# Design review: a nanobody against a Clostridiales N-acetyltransferase

The nanobody covered a stretch of β-strands and neighbouring loops on an N-acetyltransferase from a Clostridiales bacterium, a surface where acidic side chains lay among small hydrophobic patches. All structures and binding outcomes described here were computed predictions, and none was measured experimentally.

Target sequence: MDEVSIEFKGNKSVAFVGDSEIGVCEFNVLDGKWIIVHTEVNSNYRGSGIAKKLLDRVVAEARNKNIKIIPKCEYAIKVMVGKNEYSDVIE

Starting nanobody: QVQLVESGGGLVQAGGSLRLSCAASGYTSGIKIMGWYRQAPGKERELVAGIFIRSGFTYYADSVKGRFTISRDNAKNTVYLQMNSLKPEDTAVYYCAAYAKIGRYSWYWGQGTQVTVSS

Here is the predicted structure of the unmutated complex.
Amino acid sequence: MDEVSIEFKGNKSVAFVGDSEIGVCEFNVLDGKWIIVHTEVNSNYRGSGIAKKLLDRVVAEARNKNIKIIPKCEYAIKVMVGKNEYSDVIE
Amino acid sequence: QVQLVESGGGLVQAGGSLRLSCAASGYTSGIKIMGWYRQAPGKERELVAGIFIRSGFTYYADSVKGRFTISRDNAKNTVYLQMNSLKPEDTAVYYCAAYAKIGRYSWYWGQGTQVTVSS
Repeated sequence: MDEVSIEFKGNKSVAFVGDSEIGVCEFNVLDGKWIIVHTEVNSNYRGSGIAKKLLDRVVAEARNKNIKIIPKCEYAIKVMVGKNEYSDVIE
Repeated sequence: QVQLVESGGGLVQAGGSLRLSCAASGYTSGIKIMGWYRQAPGKERELVAGIFIRSGFTYYADSVKGRFTISRDNAKNTVYLQMNSLKPEDTAVYYCAAYAKIGRYSWYWGQGTQVTVSS
């Protein structure tokens, strides 16, 4: 079975299978806020909830640091905007 | 594989204006975002402004809102930073940056251009 791990690395969360990077959620820092600019998962792993895991890893880090998020990639907008689950972390 | 060339920096008196340009060349079809960062002596590099190339959506640091405007000319693969009402605290090396996919997404950086605002 392919086991996926999620790591937080500087300005992104990254999904790995073994040593292979298979997905990313990247943000840019602006005035202490995080602008999510890109979310991508390798086509072989789509439909497995990995994009949500990548996003939620970034969200968890932002919550822990008391940082607000501005979702600006298509996936992050779809998942976060207008949702009660993220109302505490959205700018 | 993506080369960024800044121009337009220089010395200007407080209250003055400058316009920075950043021309992208090489593999430009994969560029998603272009933007400007700056680094003052003894400080960390900070984001000033960014623009999503396809949508035209822009974002700015609070310290420059209302004074700086980022714009694009997609036909020339060029972004501009119009800097008005300049202050001594705007003094920094300004770097153009591009977020581009050439396999996978990475940030690419220009060499920087010095902006000095005298009081």

Residues are numbered sequentially along each chain, not by an antibody scheme, and every mutation was in the binder.

## The strand face around target E26 and H38

The first mutant combined F57Q, Y99H and Y105H. Binder F57 had rested on target K72, Y105 on target H38, and Y99 on both H38 and E26, hydrogen bonding to the latter. The mutant was predicted to bind more weakly than the starting design. It had no reliable pose, and the loss could not be assigned to any one ring.

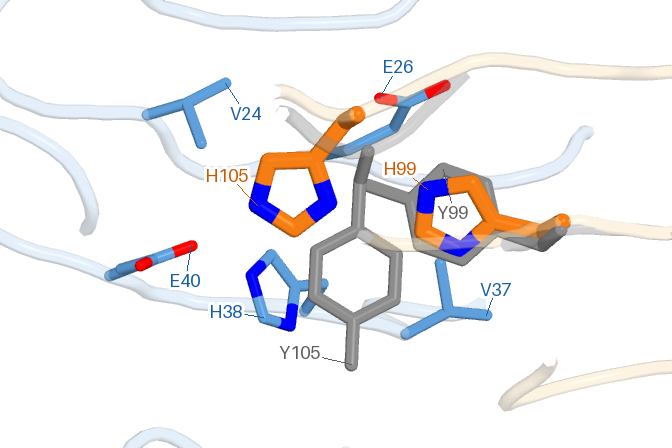
Y99H and Y105H overlaid on the earlier pose, with old side chains gray, new ones orange, and target residues including E26 and H38 blue. These views use one predicted model apiece and draw its polar contacts as dashes; the text goes by what most predictions agree on, which may be fewer bonds.

K32S shortened a CDR1 lysine that had hydrogen bonded to target H38 and the backbone of V37. With it, the modelled binder appeared to hold the target less avidly. Its placement was uncertain; serine was perhaps too short to offer either those bonds or useful packing.

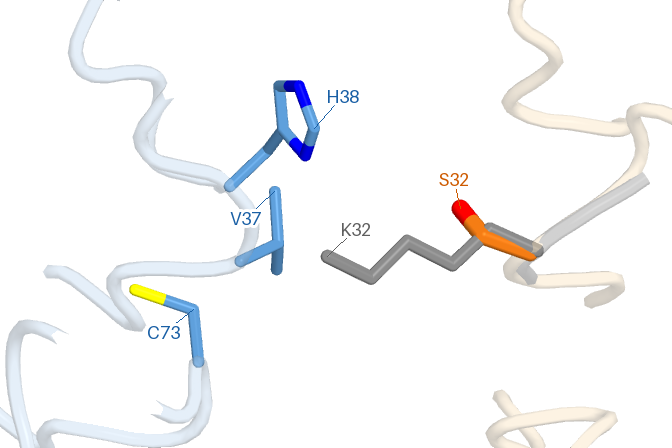
K32S overlaid on the earlier pose near target V37, H38 and C73.

Y99K alone replaced the CDR3 tyrosine lying against target E26 and H38. Modelled in complex, this mutant was seemingly a weaker binder. No dependable pose emerged, suggesting that a charge complementary to E26 could not substitute for the ring and its hydroxyl.

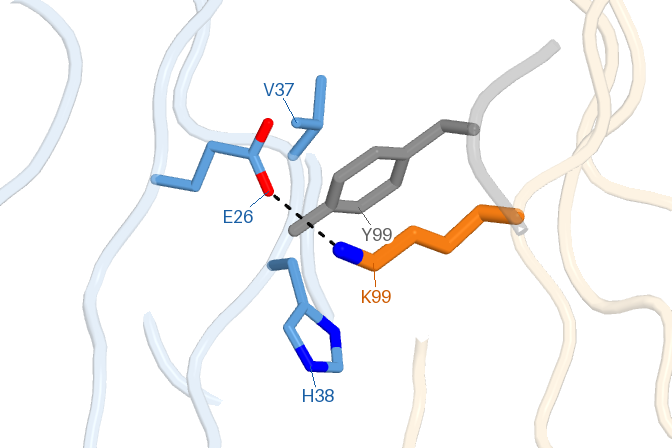
Y99K with target E26, V37 and H38.

F57E and Y99L together removed the rings on target K72 and on E26 and H38. Predicted binding fell below that of the starting design, and the contacts could not be resolved. Leucine lacked tyrosine's hydrogen-bonding group, although the glutamate may also have contributed.

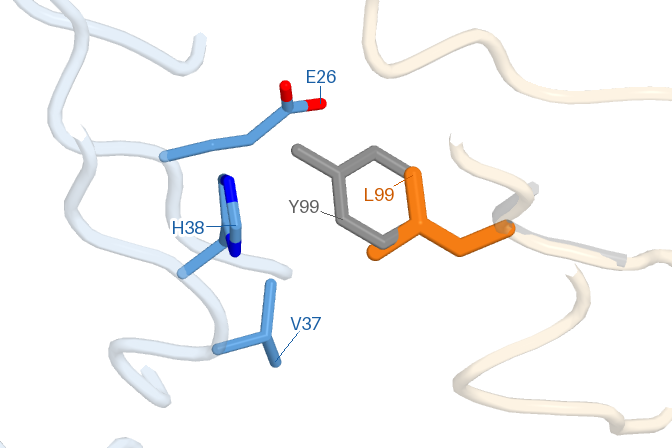
Y99L overlaid on the earlier pose beside target E26, V37 and H38.

Y59V changed a CDR2 tyrosine that lay on target I35, while Y99R changed the partner of target E26 and H38. With both, the binder was expected to bind less avidly. It found no settled position, so a possible arginine salt bridge to E26 apparently did not make up for the lost tyrosines.

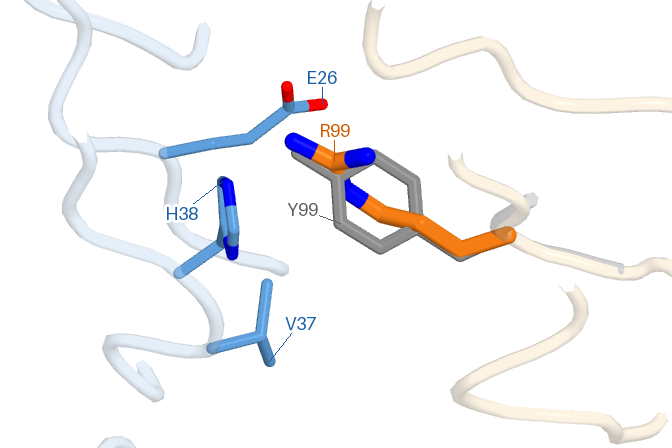
Y99R superimposed on the earlier pose with target E26, V37 and H38.

Y59V and Y99H were then combined with R104H, altering the contacts with target I35, E26 and H38 as well as a salt bridge to target E21. The modelled mutant seemed a weaker binder. Without a trustworthy pose, the effects of lost packing and lost charge could not be separated.

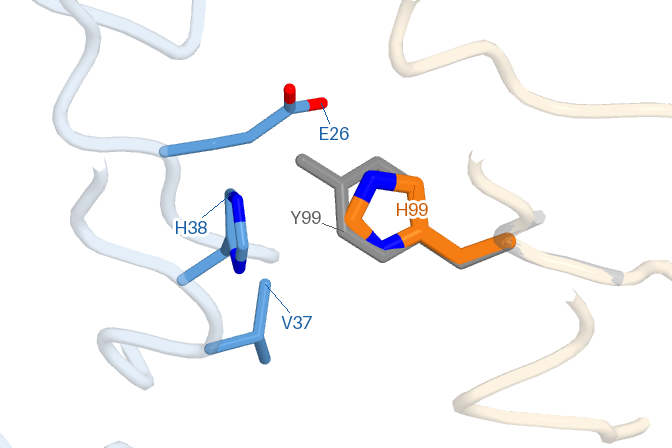
Y99H superimposed on the earlier pose with target E26, V37 and H38.

## The CDR2 patch and the flanks of CDR3

F57Y added a hydroxyl to the ring on target K72, and Y59P replaced the ring on target I35. This mutant was predicted to bind more weakly than the starting design. Its pose was unclear; proline may have distorted the binder's strand, though it was not tested alone.

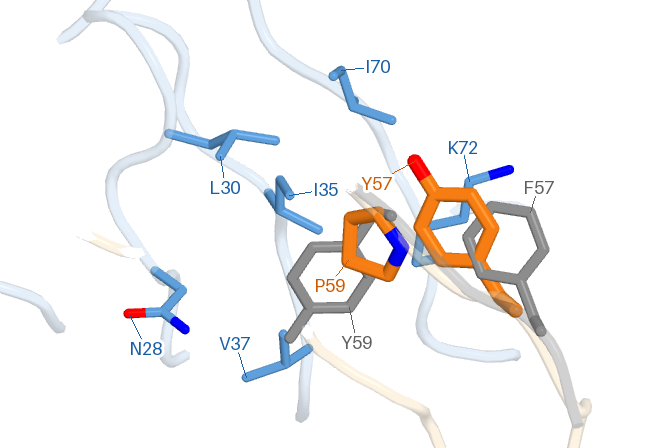
F57Y and Y59P overlaid on the earlier pose near target N28, I35 and K72.

F52Y added a hydroxyl to the phenylalanine set against target V37 and K72. With this mutation, computed binding was less avid. The binder could not be placed reliably, perhaps because the site did not accommodate a longer side chain with a polar tip.

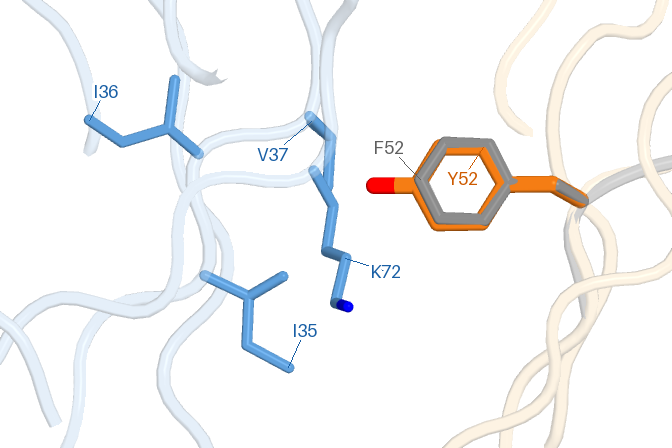
F52Y overlaid on the earlier pose beside target I35, V37 and K72.

Y59D put an acid in place of the ring on target I35, and W107Y replaced a tryptophan that hydrogen bonded to target E26 and leaned on N28. In the model, this was seemingly a weaker binder, with no well-defined pose. Either a charge beside isoleucine or the altered ring geometry could have been responsible.

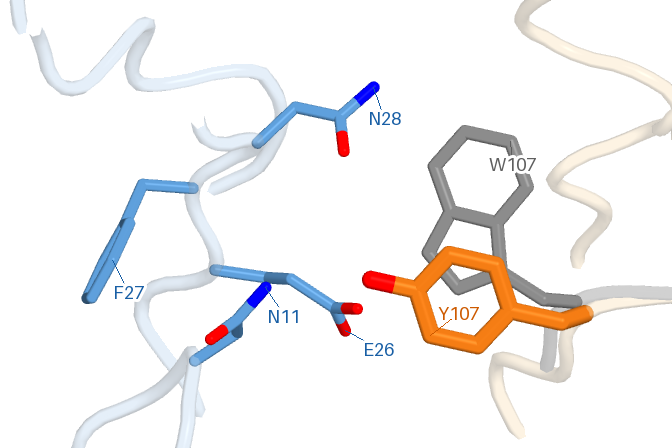
W107Y superimposed on the earlier pose near target E26, F27 and N28.

K101R exchanged the CDR3 lysine that formed a salt bridge with target E40. The mutant was predicted to bind more strongly and became the best design so far. Arginine kept the bridge, while binder Y99 gained packing on target V37 and binder D62 lost its salt bridge to target K33. The broader guanidinium group may have met E40 with better geometry.

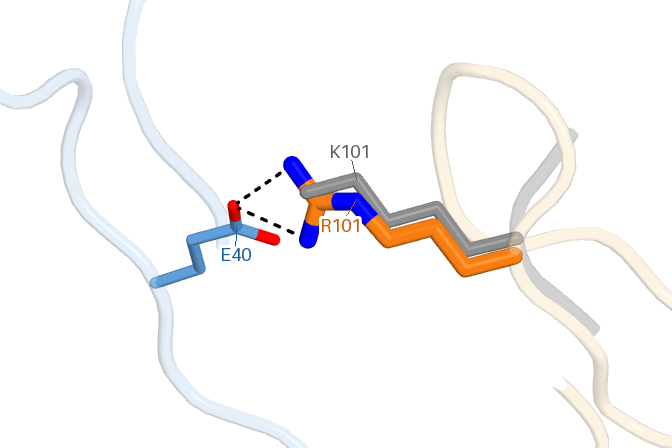
K101R with target E40.

On that background, Y99K and Y105N replaced the tyrosines on target H38, of which Y99 also touched E26 and V37. With these, the binder was expected to bind far less avidly. No credible pose remained, plausibly because the strand face had lost much of its aromatic cover.

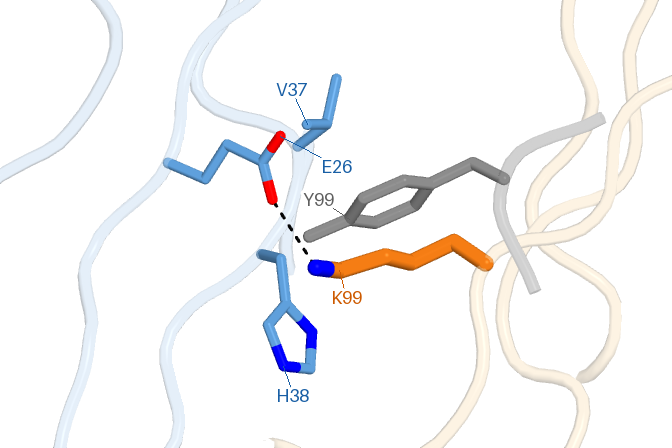
Y99K beside target E26, V37 and H38.

Y99D and W107N replaced both aromatic residues that hydrogen bonded to target E26. Modelled with the target, the mutant seemed weaker than the K101R design. It adopted a different pose, with D99 forming a salt bridge to target K72 and N107 grazing target L30. Losing the E26 bonds and bringing an acid near that glutamate probably disfavoured the original arrangement.

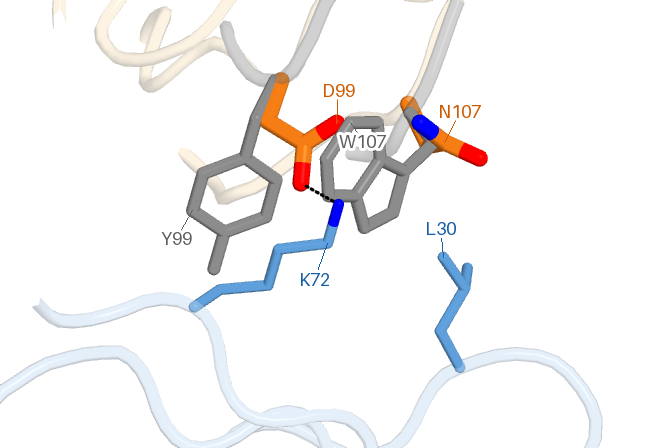
Y99D and W107N near target L30 and K72, with the earlier binder overlaid on the new pose.

## Around target V37, H38 and K72

I33V trimmed a CDR1 residue on target V37, and F57Y changed the ring on target K72. Predicted binding was stronger than for the best design so far, and both mutations were carried forward. V33 and Y57 kept the same partners, so the contacts did not explain the gain. The result did cast suspicion on proline in the earlier pairing of F57Y with Y59P.

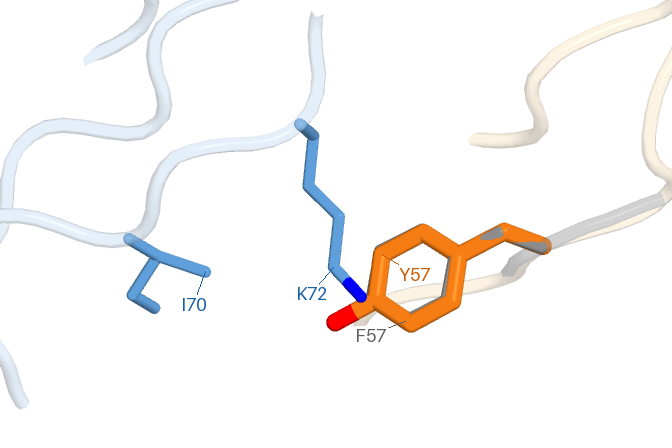
F57Y with target I70 and K72.

K32L, F52L and Y105L replaced, respectively, the lysine bonded to target V37 and H38, the ring on V37 and K72, and the ring on H38. With these leucines, the binder was expected to bind more avidly, and all were kept. L32 lay against H38, L52 retained the V37 and K72 contacts, and L105 only brushed target V24, H38 and E40. Binder Y99 no longer rested on V37. Hydrophobic packing may have compensated for the lysine's hydrogen bonds in a way serine could not, but no leucine was tested separately.

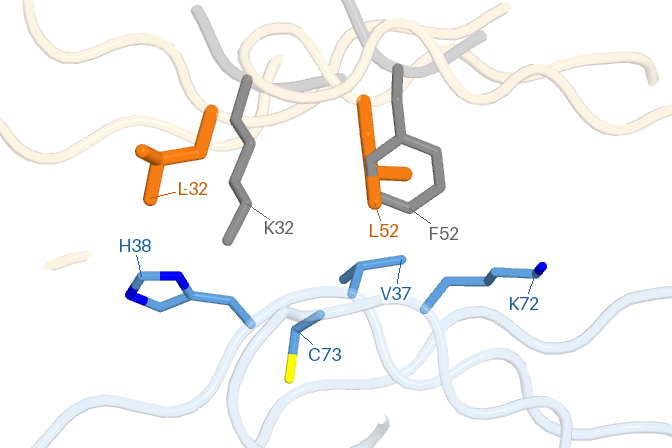
F52L and K32L with target V37, H38 and K72.

Y99D alone put an acid in place of the tyrosine still engaging target E26 and H38. The modelled mutant was seemingly a far weaker binder and could not be positioned with confidence. Aspartate presumably gave up the packing and the hydrogen bond while also repelling E26.

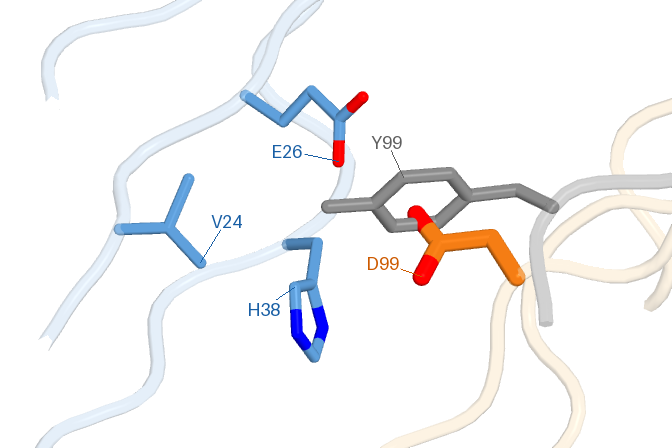
Y99D with target V24, E26 and H38.

L52I changed the branching of the side chain on target V37 and K72, while R101L removed the charge paired with target E40. Binding was predicted to be far weaker than for the best design so far. No clear pose resulted; the missing salt bridge was a plausible cause, although this mutant did not isolate it.

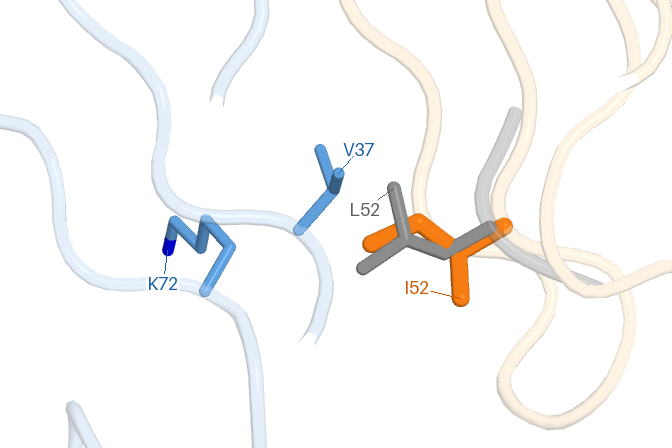
L52I overlaid on the earlier pose beside target V37 and K72.

R54K altered a CDR2 arginine that by then formed a salt bridge with target E74, and Y57L replaced the ring on target K72. With both, computed binding was more avid, and this became the best design so far. K54 scarcely reached E74, but L57 stayed on K72, which also gained a backbone hydrogen bond with binder T58 and packing from binder Y59. A closer fit around K72 may have outweighed the lost bridge.

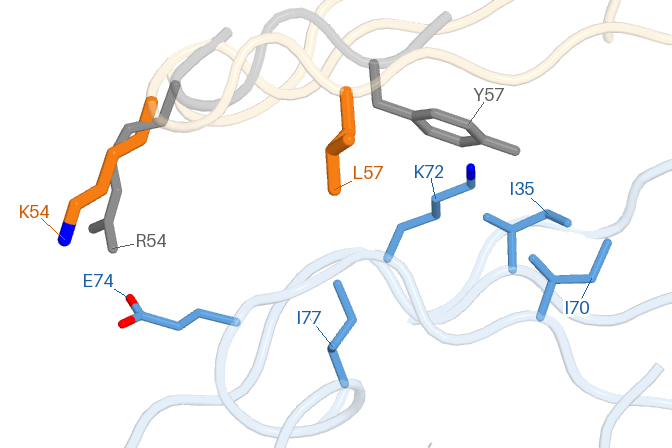
Y57L and R54K with target residues including I35, K72 and E74.

L52I was next paired with I102G. Binder L52 had touched target V37, K72 and C73, whereas I102 had no consistent target contact. Modelled in complex, the mutant was seemingly a stronger binder, and both mutations were retained. I52 contacted V37 and K72, and G102 still had no steady partner, leaving the gain unexplained by contacts. Isoleucine's acceptability here pointed to R101L as the likelier cause of the earlier large loss.

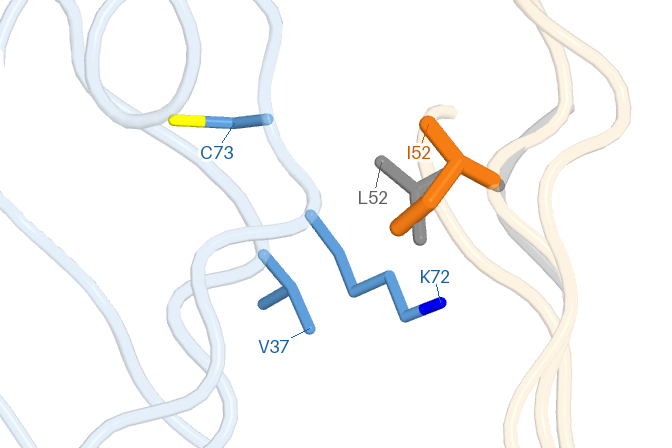
L52I with target V37, K72 and C73.

## The whole interface

That mutant was the best design overall, with a confidently modelled interface and far better predicted binding than the start. It carried K32L, I33V, F52I, R54K, F57L, K101R, I102G and Y105L.

Final nanobody: QVQLVESGGGLVQAGGSLRLSCAASGYTSGILVMGWYRQAPGKERELVAGIIIKSGLTYYADSVKGRFTISRDNAKNTVYLQMNSLKPEDTAVYYCAAYARGGRLSWYWGQGTQVTVSS

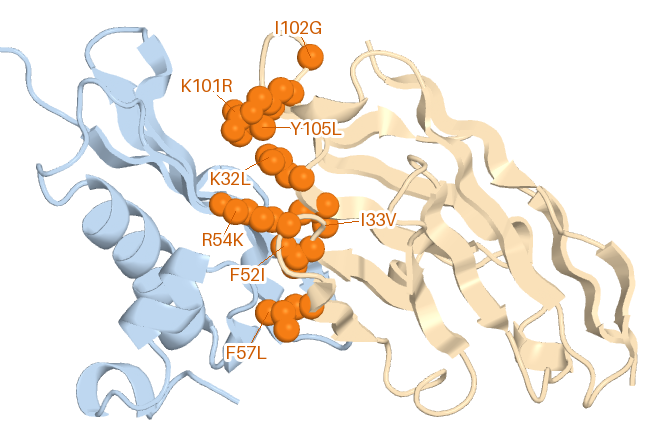
The final complex, with the target pale blue, the binder pale orange and the side chains that differ from the start as orange spheres.

The predictions favoured aromatic hydrogen-bond donors facing target E26: binder Y99, which also lay on target H38, and W107, which lay on target N28. Every mutant that replaced either fared worse, though only Y99 was changed alone. They also favoured a positive charge at binder position 101 for target E40, with arginine ahead of lysine.

Around those anchors, the preferred combination placed aliphatic side chains at binder positions 32, 33, 52 and 57, against target H38, V37 and K72, although each arrived alongside other mutations. Binder Y59 hydrogen bonded to target N28 and spanned L30, I35, V37 and K72. Binder L47 added packing on target N28 and L30, while T58 and D62 made backbone hydrogen bonds with target K72 and D31, respectively.

The predictions argued most clearly against a charge at binder position 99, serine at 32 and tyrosine at 52. On the less direct evidence of combined mutations, they also discouraged replacing Y59 or W107, or removing the charge at 101.